# Substitutions in a nanobody directed at a ferredoxin

The target was the ferredoxin component of the naphthalene 1,2-dioxygenase/salicylate 5-hydroxylase systems.

Target sequence: MATWTPVAQVGDISPDTGTLRVALEGEAVCLYDLQGEICATQDRCPHGNASLADGYMEDGTIECPLHQGVFDIRSGKPQCPPVTTDLRRYAVRVEAGTIYLSPEAA

Starting nanobody, numbered sequentially along the chain: EVQLLESGGGEVQPGGSLRLSCAASGFTFSDYDMHWYRQAPGKQREWVSTISFLGFTSYAESVKGRFTISRDNAKNTLYLQMSSLRAEDTAVYYCARDDFSSPDWKVWGQGTLVTVKP

A model of the two together, with the target as the first chain:
Amino acid sequence: MATWTPVAQVGDISPDTGTLRVALEGEAVCLYDLQGEICATQDRCPHGNASLADGYMEDGTIECPLHQGVFDIRSGKPQCPPVTTDLRRYAVRVEAGTIYLSPEAA
Amino acid sequence: EVQLLESGGGEVQPGGSLRLSCAASGFTFSDYDMHWYRQAPGKQREWVSTISFLGFTSYAESVKGRFTISRDNAKNTLYLQMSSLRAEDTAVYYCARDDFSSPDWKVWGQGTLVTVKP
């Protein structure tokens, strides 16, 4: 059964980075504000001990701050070496400015 | 050096209450999500509850309605108020902070034992 967990307000996402680290069931999740569309992926870079929320967002992609791996945020797909593993994505719902996540895959 | 020191564990009768505390030092406590986990004898460690740095709380289904997580950022302290305790709540309870530079992505306390007597 899908459960929707409130994790943040839309206004909590940094306007400078476009990202916010939150937690779902003890696991770190990265939120992204893509021009009003809120997306969510795992926060851990698959190829290193790095938080994607600390990375660099540009043109719908997120760059890992440690190994410069780049992922498409909407699809979770890696865009170039050295990363080859897709990011886990989370279902997102926004209601009255509150962001909800579900552990079900997006 | 990051330190997490749990306290408040002990023996309690079924239906009883306990309040666990976790004293934190060595980091800016208010910037971090904080978690409670527990490990019963012979079982894997399991997530119990989280309070985000933004104040959002969440709970494992097995403890909803009976446990309340809270934090006092001025005292660098995390709490778990446990009520309506049951035998299956017997476990070592661990305070945890996220640590994205470590292999297991958590910094753990040493744990505090809660025993619910039959």
């Amino acid at each position: 059964m899908a459960t929707w967990t409130p994790v943040a307000q839309v206004g909590d996402i940094s306007p400078d980075t476009g990202t916010l680290r939150v937690a779902l069931e003890g696991e770190a999740v990265c939120l992204y504000d893509l021009q009003g569309e809120i997306c969510a992926t795992q926060d851990r870079c698959p190829h290193g001990n790095a938080s994607l929320a600390d990375g660099y967002m540009e043109d719908g992609t997120i760059e890992c701050p440690l190994h410069q791996g780049v992922f498409d945020i909407r699809s979770g797909k890696p865009q170039c070496p050295p990363v080859t593993t897709d990011l886990r994505r989370y279902a997102v719902r926004v209601e009255a400015g509150t962001i909800y996540l579900s552990p079900e895959a997006a | 050096e990051v330190q997490l020191l749990e306290s408040g564990g002990g023996e309690v009768q079924p239906g009883g209450s306990l309040r666990l505390s976790c004293a934190a030092s060595g980091f800016t406590f208010s910037d971090y999500d904080m978690h409670w986990y527990r490990q019963a004898p012979g079982k894997q460690r399991e997530w119990v509850s989280t309070i985000s740095f933004l104040g959002f709380t969440s709970y494992a289904e097995s403890v909803k309605g009976r446990f309340t997580i809270s934090r006092d950022n001025a005292k660098n302290t995390l709490y778990l108020q446990m009520s309506s305790l049951r035998a299956e709540d017997t476990a070592v309870y661990y305070c945890a902070r996220d640590d994205f530079s470590s292999p297991d992505w958590k910094v753990w306390g040493q744990g505090t034992l809660v025993t619910v007597k039959p």

All structures and binding outcomes were computed from models of the complex, and none was measured.

## S102G

The starting nanobody served as the first template. Its CDR3 residue S102, which grazed target N49, became glycine. As a result, predicted affinity increased, and the mutant became the template. G102 still grazed N49, while binder W105 lost its packing against target D43, so the contacts did not explain the gain.

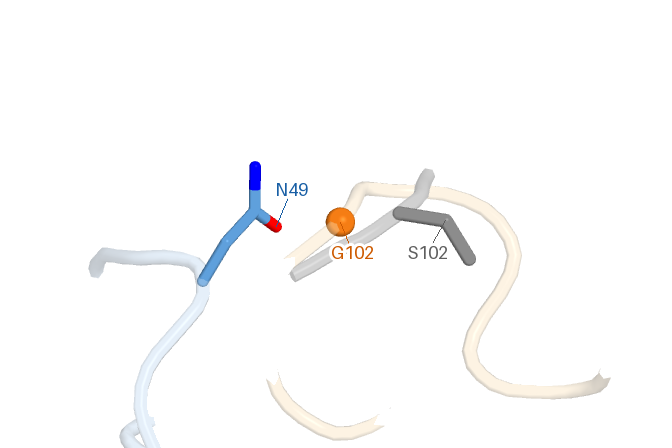
S102G beside target N49, with the old side chain gray, the new residue orange and the target blue. Only one of the repeated predictions is pictured each time, with dashes for its possible hydrogen bonds; some don't hold up in repeat predictions, and the text doesn't count them.

## F100L

In CDR3, F100 rested against target R21, A28 and S51. Leucine was predicted to leave the binder about as potent as the template, which was retained. L100 kept only the R21 contact, suggesting that the ring's wider reach was dispensable.

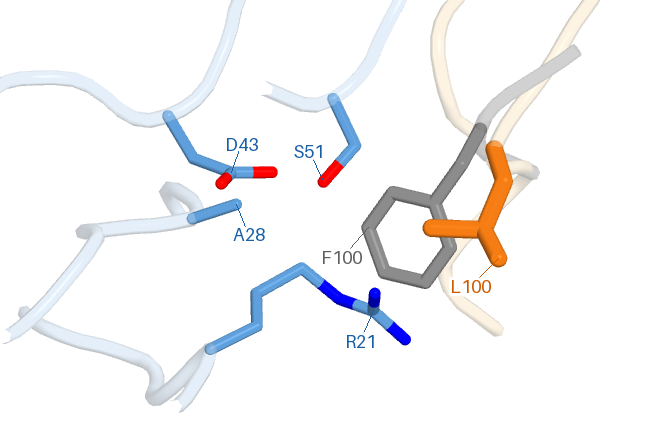
F100L with target R21, A28, D43 and S51.

## L54R

Arginine replaced L54, a CDR2 residue lying against target D12. This form was predicted to perform worse than the template and was set aside. R54 kept the packing and added a salt bridge to D12. In this background, the ion pair may not have repaid the cost of stripping water from both charges.

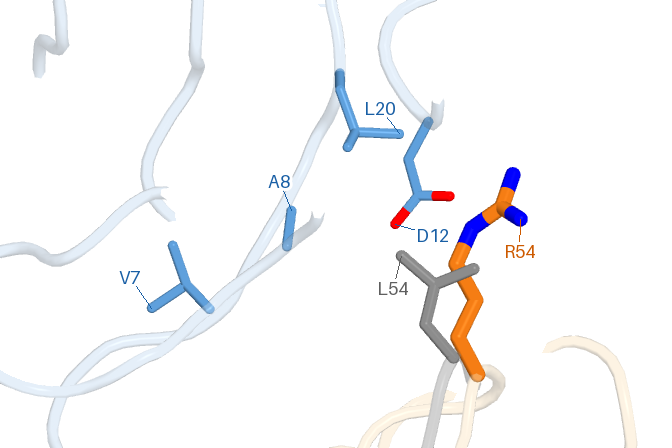
L54R with target V7, A8, D12 and L20.

## F56M, P103N, W105K and K106T

In CDR2, F56 covered target P6, V7 and A8. In CDR3, P103 grazed target N49, W105 lay against target R44 and N49, and K106 hydrogen-bonded to the backbone of target G26. With all four replaced, the computed binding outlook was strongly negative, and the template stood. The mutant could not be placed reliably. Losing two aromatic rings was a plausible cause, although no substitution was isolated.

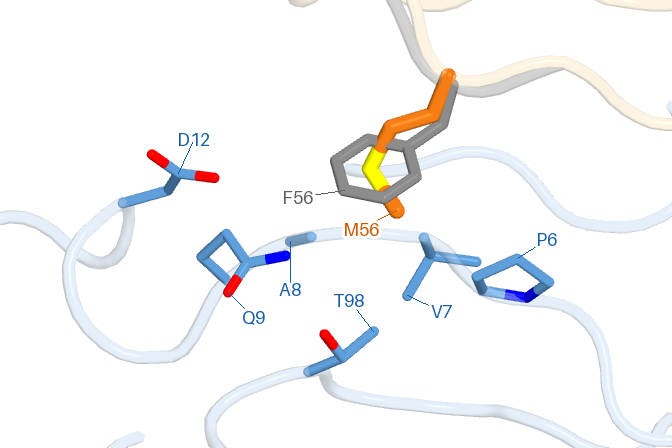
F56M, overlaid on the template's pose, near target P6, V7 and A8.

## P103Q

Glutamine replaced P103, at the fringe of target N49. The variant performed worse than the template in the prediction and was dropped. Q103 made the same marginal contact, so any cost may have come from losing proline's restraint on this version of CDR3.

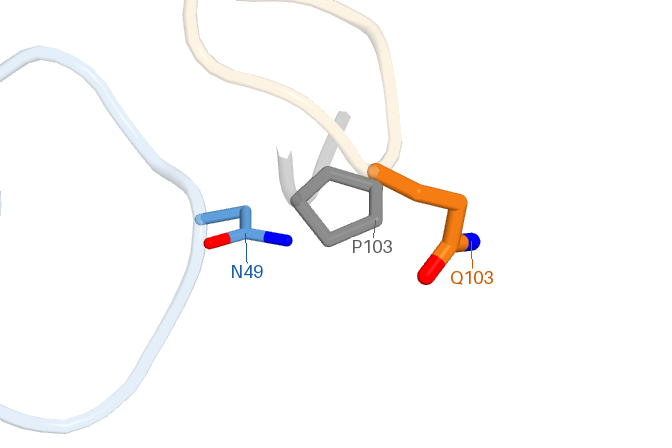
P103Q beside target N49.

## S58T

S58 in CDR2 only brushed target T5. Threonine led to a large predicted loss of affinity, and serine was kept. No dependable binding geometry emerged. Threonine adds just a methyl group, so this site may have had little room for branching.

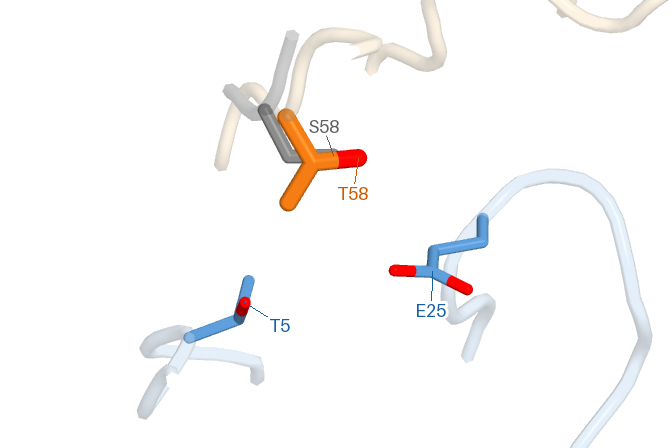
S58T with target T5 and E25.

## W105Y

Tyrosine replaced the CDR3 tryptophan that lay against target R44 and N49. As a result, modelled affinity decreased, and the template was unchanged. Y105 packed against both residues and hydrogen-bonded to each, but those bonds apparently could not compensate for the broader indole surface.

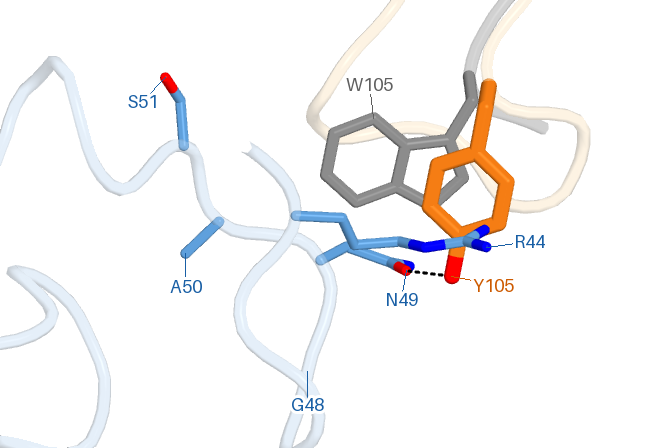
W105Y with target R44, G48, N49, A50 and S51.

## D33S, F56Y, W105Y and K106F

D33 in CDR1 skimmed target V22 and A23. It changed together with the residues contacting target P6 to A8 (F56), R44 and N49 (W105), and G26 (K106). The set was predicted to render the binder far less potent than the template and was discarded. The complex was too uncertain to read. Phenylalanine cannot supply lysine's side-chain hydrogen bond, and W105Y had been unfavorable alone, but the loss could not be apportioned.

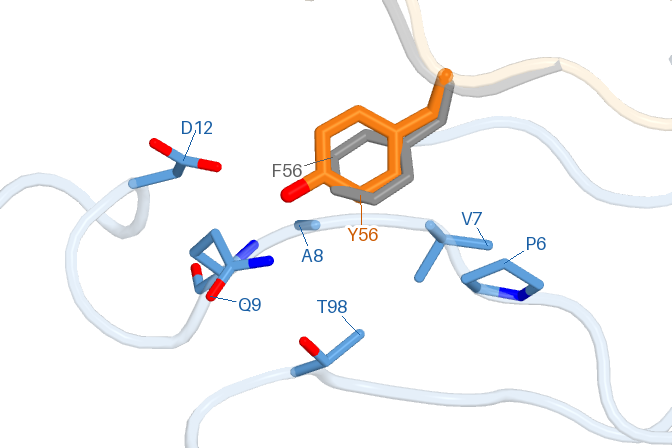
F56Y, overlaid on the template's pose, near target P6, V7 and A8.

## G102I

Isoleucine replaced G102, which lightly touched target N49. This form was predicted to perform on a par with the template, so glycine stayed. I102 remained marginal to N49. Binder P103 gained a backbone hydrogen bond to target R44, while binder W105 traded packing on target N49 for A28 and D43. These changes may have roughly cancelled.

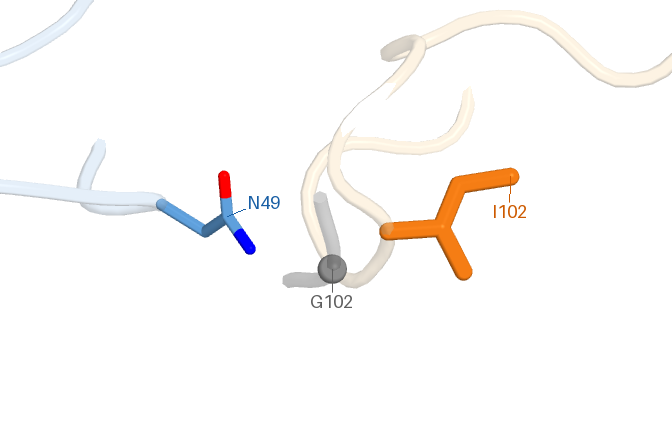
G102I beside target N49.

## G102P

The same glycine beside target N49 next became proline. The predicted binding outlook was strongly negative, and the template was kept. No reliable complex was obtained. Since much bulkier isoleucine had been tolerated, proline's restricted backbone or missing amide hydrogen was a likelier cause than size.

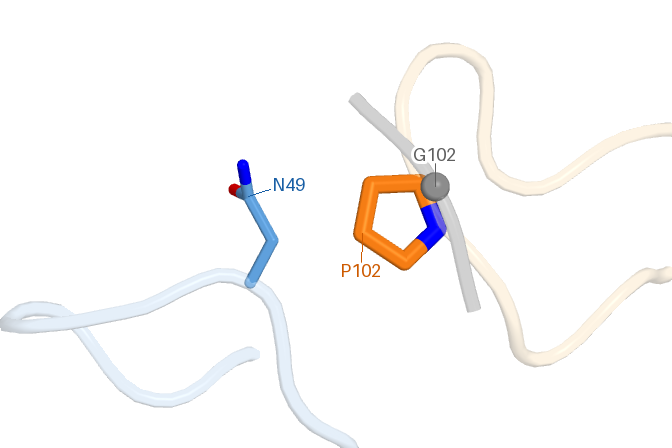
G102P beside target N49.

## L54Y

Tyrosine replaced L54, the CDR2 neighbor of target D12. The variant was predicted to perform far worse than the template and was not kept. Its position on the target was uncertain. A rigid ring may have fitted poorly where leucine and arginine could bend.

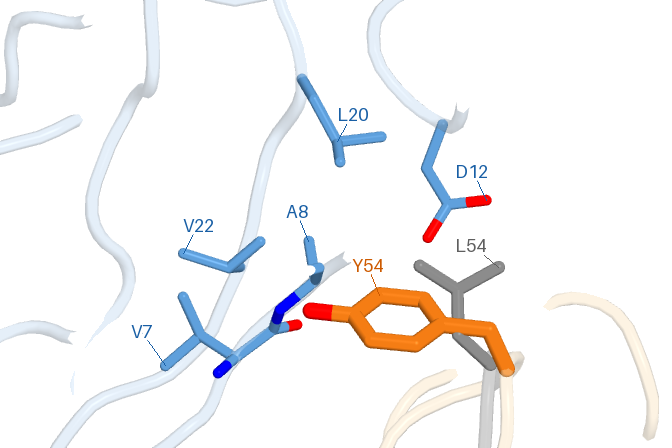
L54Y, overlaid on the template's pose, near target V7, A8, D12, L20 and V22.

## L54R, T57I, F100L and P103Q

In CDR2, L54 met target D12, and T57 had no consistent partner. In CDR3, F100 met target R21, A28 and S51, and P103 grazed target N49. Replacing all four gave a predicted affinity gain, and this mutant became the template.

R54 packed against D12 and formed a salt bridge with it, while I57, L100 and Q103 made no lasting target contacts. Singly, L54R and P103Q had been unfavorable and F100L neutral. T57I was never tested alone, so an indirect effect of isoleucine could not be separated from cooperation among the substitutions.

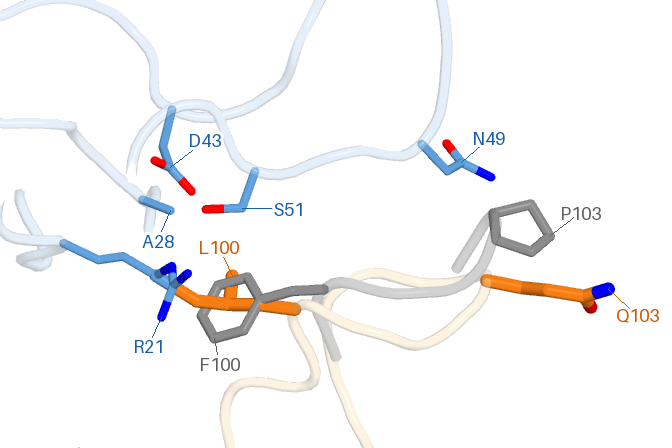
F100L and P103Q with target R21, A28, D43, N49 and S51.

## T50I, F56L, S58D and L100N

In CDR2, T50 skimmed target A23 and G26, F56 covered target P6 to A8, and S58 brushed target T5. L100 in CDR3 had no regular partner. As a result of the four substitutions, computed affinity fell sharply, and the template stood. Without a trustworthy model of the complex, no single cause could be assigned.

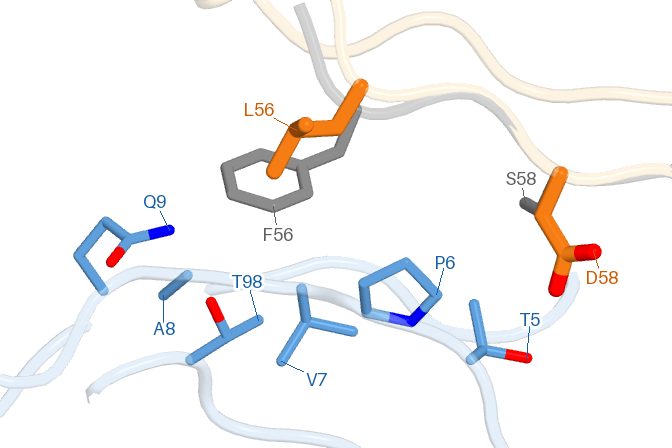
F56L and S58D, overlaid on the template's pose, near target T5 to Q9 and T98.

## D33R

Arginine replaced D33 in CDR1, now just within reach of target A23. This was predicted to render the binder far less potent than the template, so aspartate stayed. The mutant had no well-defined placement. Either the reversed charge or the added bulk could have been responsible.

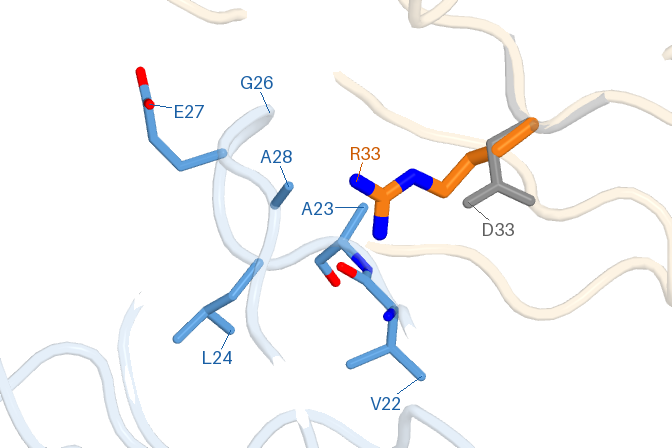
D33R, overlaid on the template's pose, near target V22, A23, L24 and G26 to A28.

## G102S

G102, by now lacking any steady target contact, reverted to serine. This form was predicted to perform better than the template and replaced it. S102 made a backbone hydrogen bond to target N49, binder Q103 gained one to target R44, and binder W105 added packing against target A28 and D43. Serine may have settled CDR3 into a closer fit. Glycine had been favored earlier, so the preference apparently depended on the surrounding sequence.

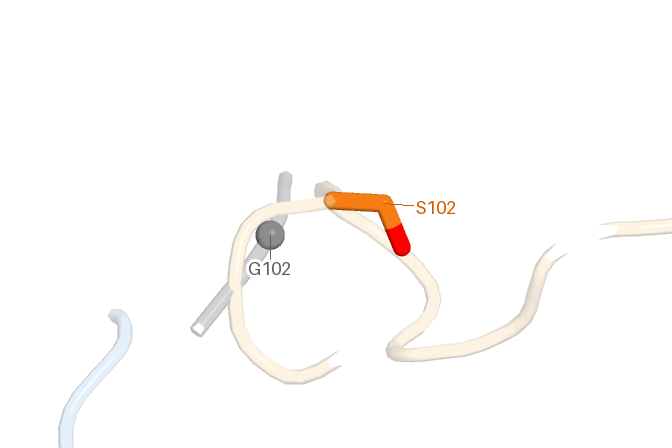
G102S, with no target residue near enough to be drawn.

## T50I

Isoleucine replaced T50 in CDR2, which skimmed target A23 and G26. The modelled binding outlook was strongly negative, and threonine was retained. No convincing complex emerged. Both side chains are β-branched, which pointed to the lost hydroxyl or the extra bulk as possible causes.

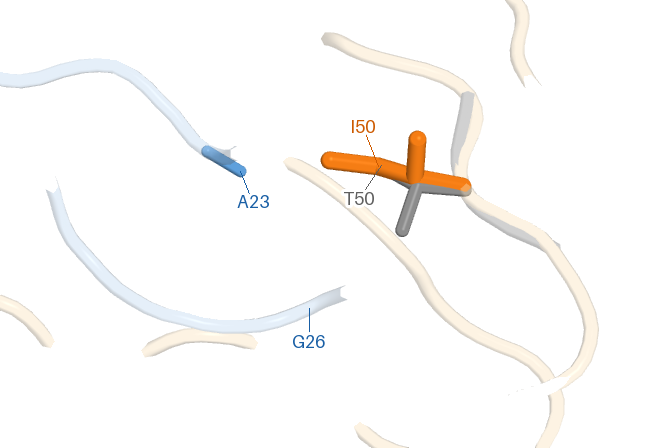
T50I, overlaid on the template's pose, near target A23 and G26.

## F56N, I57T, L100F and W105Y

F56 covered target P6 to A8, I57 had no stable partner, and L100 now met target R21. W105 lay against target A28, D43, R44, N49, A50 and S51, hydrogen-bonding to N49. The variant replacing all four was predicted to perform far worse than the template and was dropped. It could not be positioned reliably. Weakening both aromatic contacts was a plausible but unisolated cause.

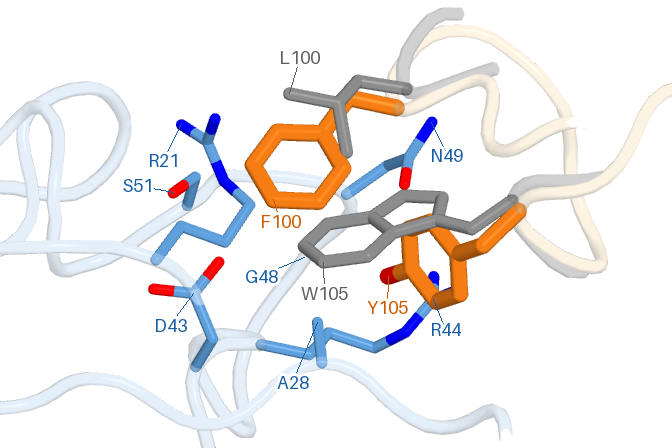
W105Y and L100F, overlaid on the template's pose, near target R21, A28, D43, R44, N49 and S51.

## L100N

Asparagine replaced L100, which rested against target R21. A large predicted affinity loss followed, and leucine was kept. N100 met target S51 instead, and binder W105 lost its packing against target A28, D43 and S51. Since phenylalanine and leucine had performed alike, a hydrophobic residue here probably helped to support the tryptophan.

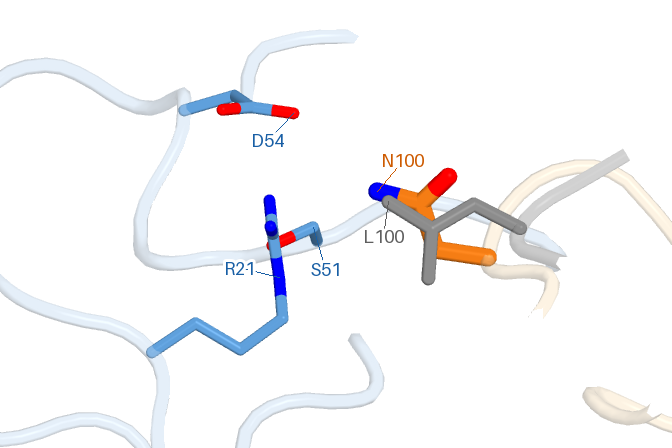
L100N with target R21, S51 and D54.

## The design carrying L54R, T57I, F100L and P103Q

The best design overall was the template obtained after G102S: EVQLLESGGGEVQPGGSLRLSCAASGFTFSDYDMHWYRQAPGKQREWVSTISFRGFISYAESVKGRFTISRDNAKNTLYLQMSSLRAEDTAVYYCARDDLSSQDWKVWGQGTLVTVKP

It was predicted to bind far better than the starting nanobody, and its interface was modelled with confidence.

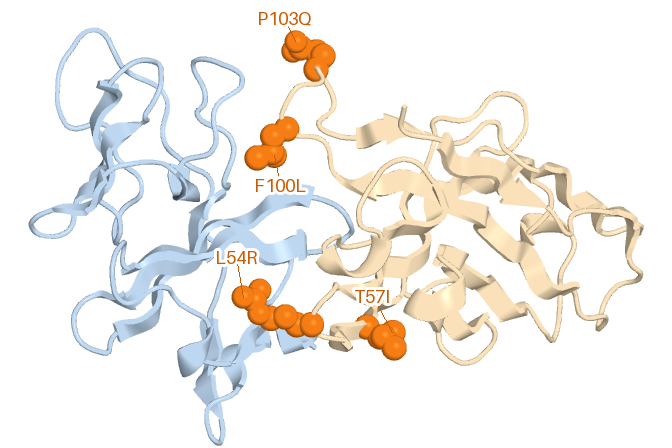
The final complex, with the target pale blue, the binder pale orange and side chains differing from the start as orange spheres.

## What the target favored

The predictions favored two aromatic anchors on the binder. W105 spread across target A28, D43, R44 and N49 to S51, and tyrosine was a poorer replacement. F56 covered the target strand from P6 to A8, although it was only ever replaced alongside other residues. Around target E25 and G26, binder framework residue W47 supplied packing, while binder Y37 and K106 hydrogen-bonded to the G26 backbone.

Within CDR3, the models favored a hydrophobic residue at 100 beside target R21, with backbone hydrogen bonds from S102 and Q103 to target N49 and R44. Binder R54 paired with target D12, but, like Q103, it was favored only in the combination that included I57 and L100.

The predictions argued against tyrosine at binder position 54, asparagine at 100 and proline at 102. They also favored preserving binder D33, T50 and S58, where single substitutions were very costly despite faint contacts. An added hydrogen bond or salt bridge did not by itself ensure better predicted binding.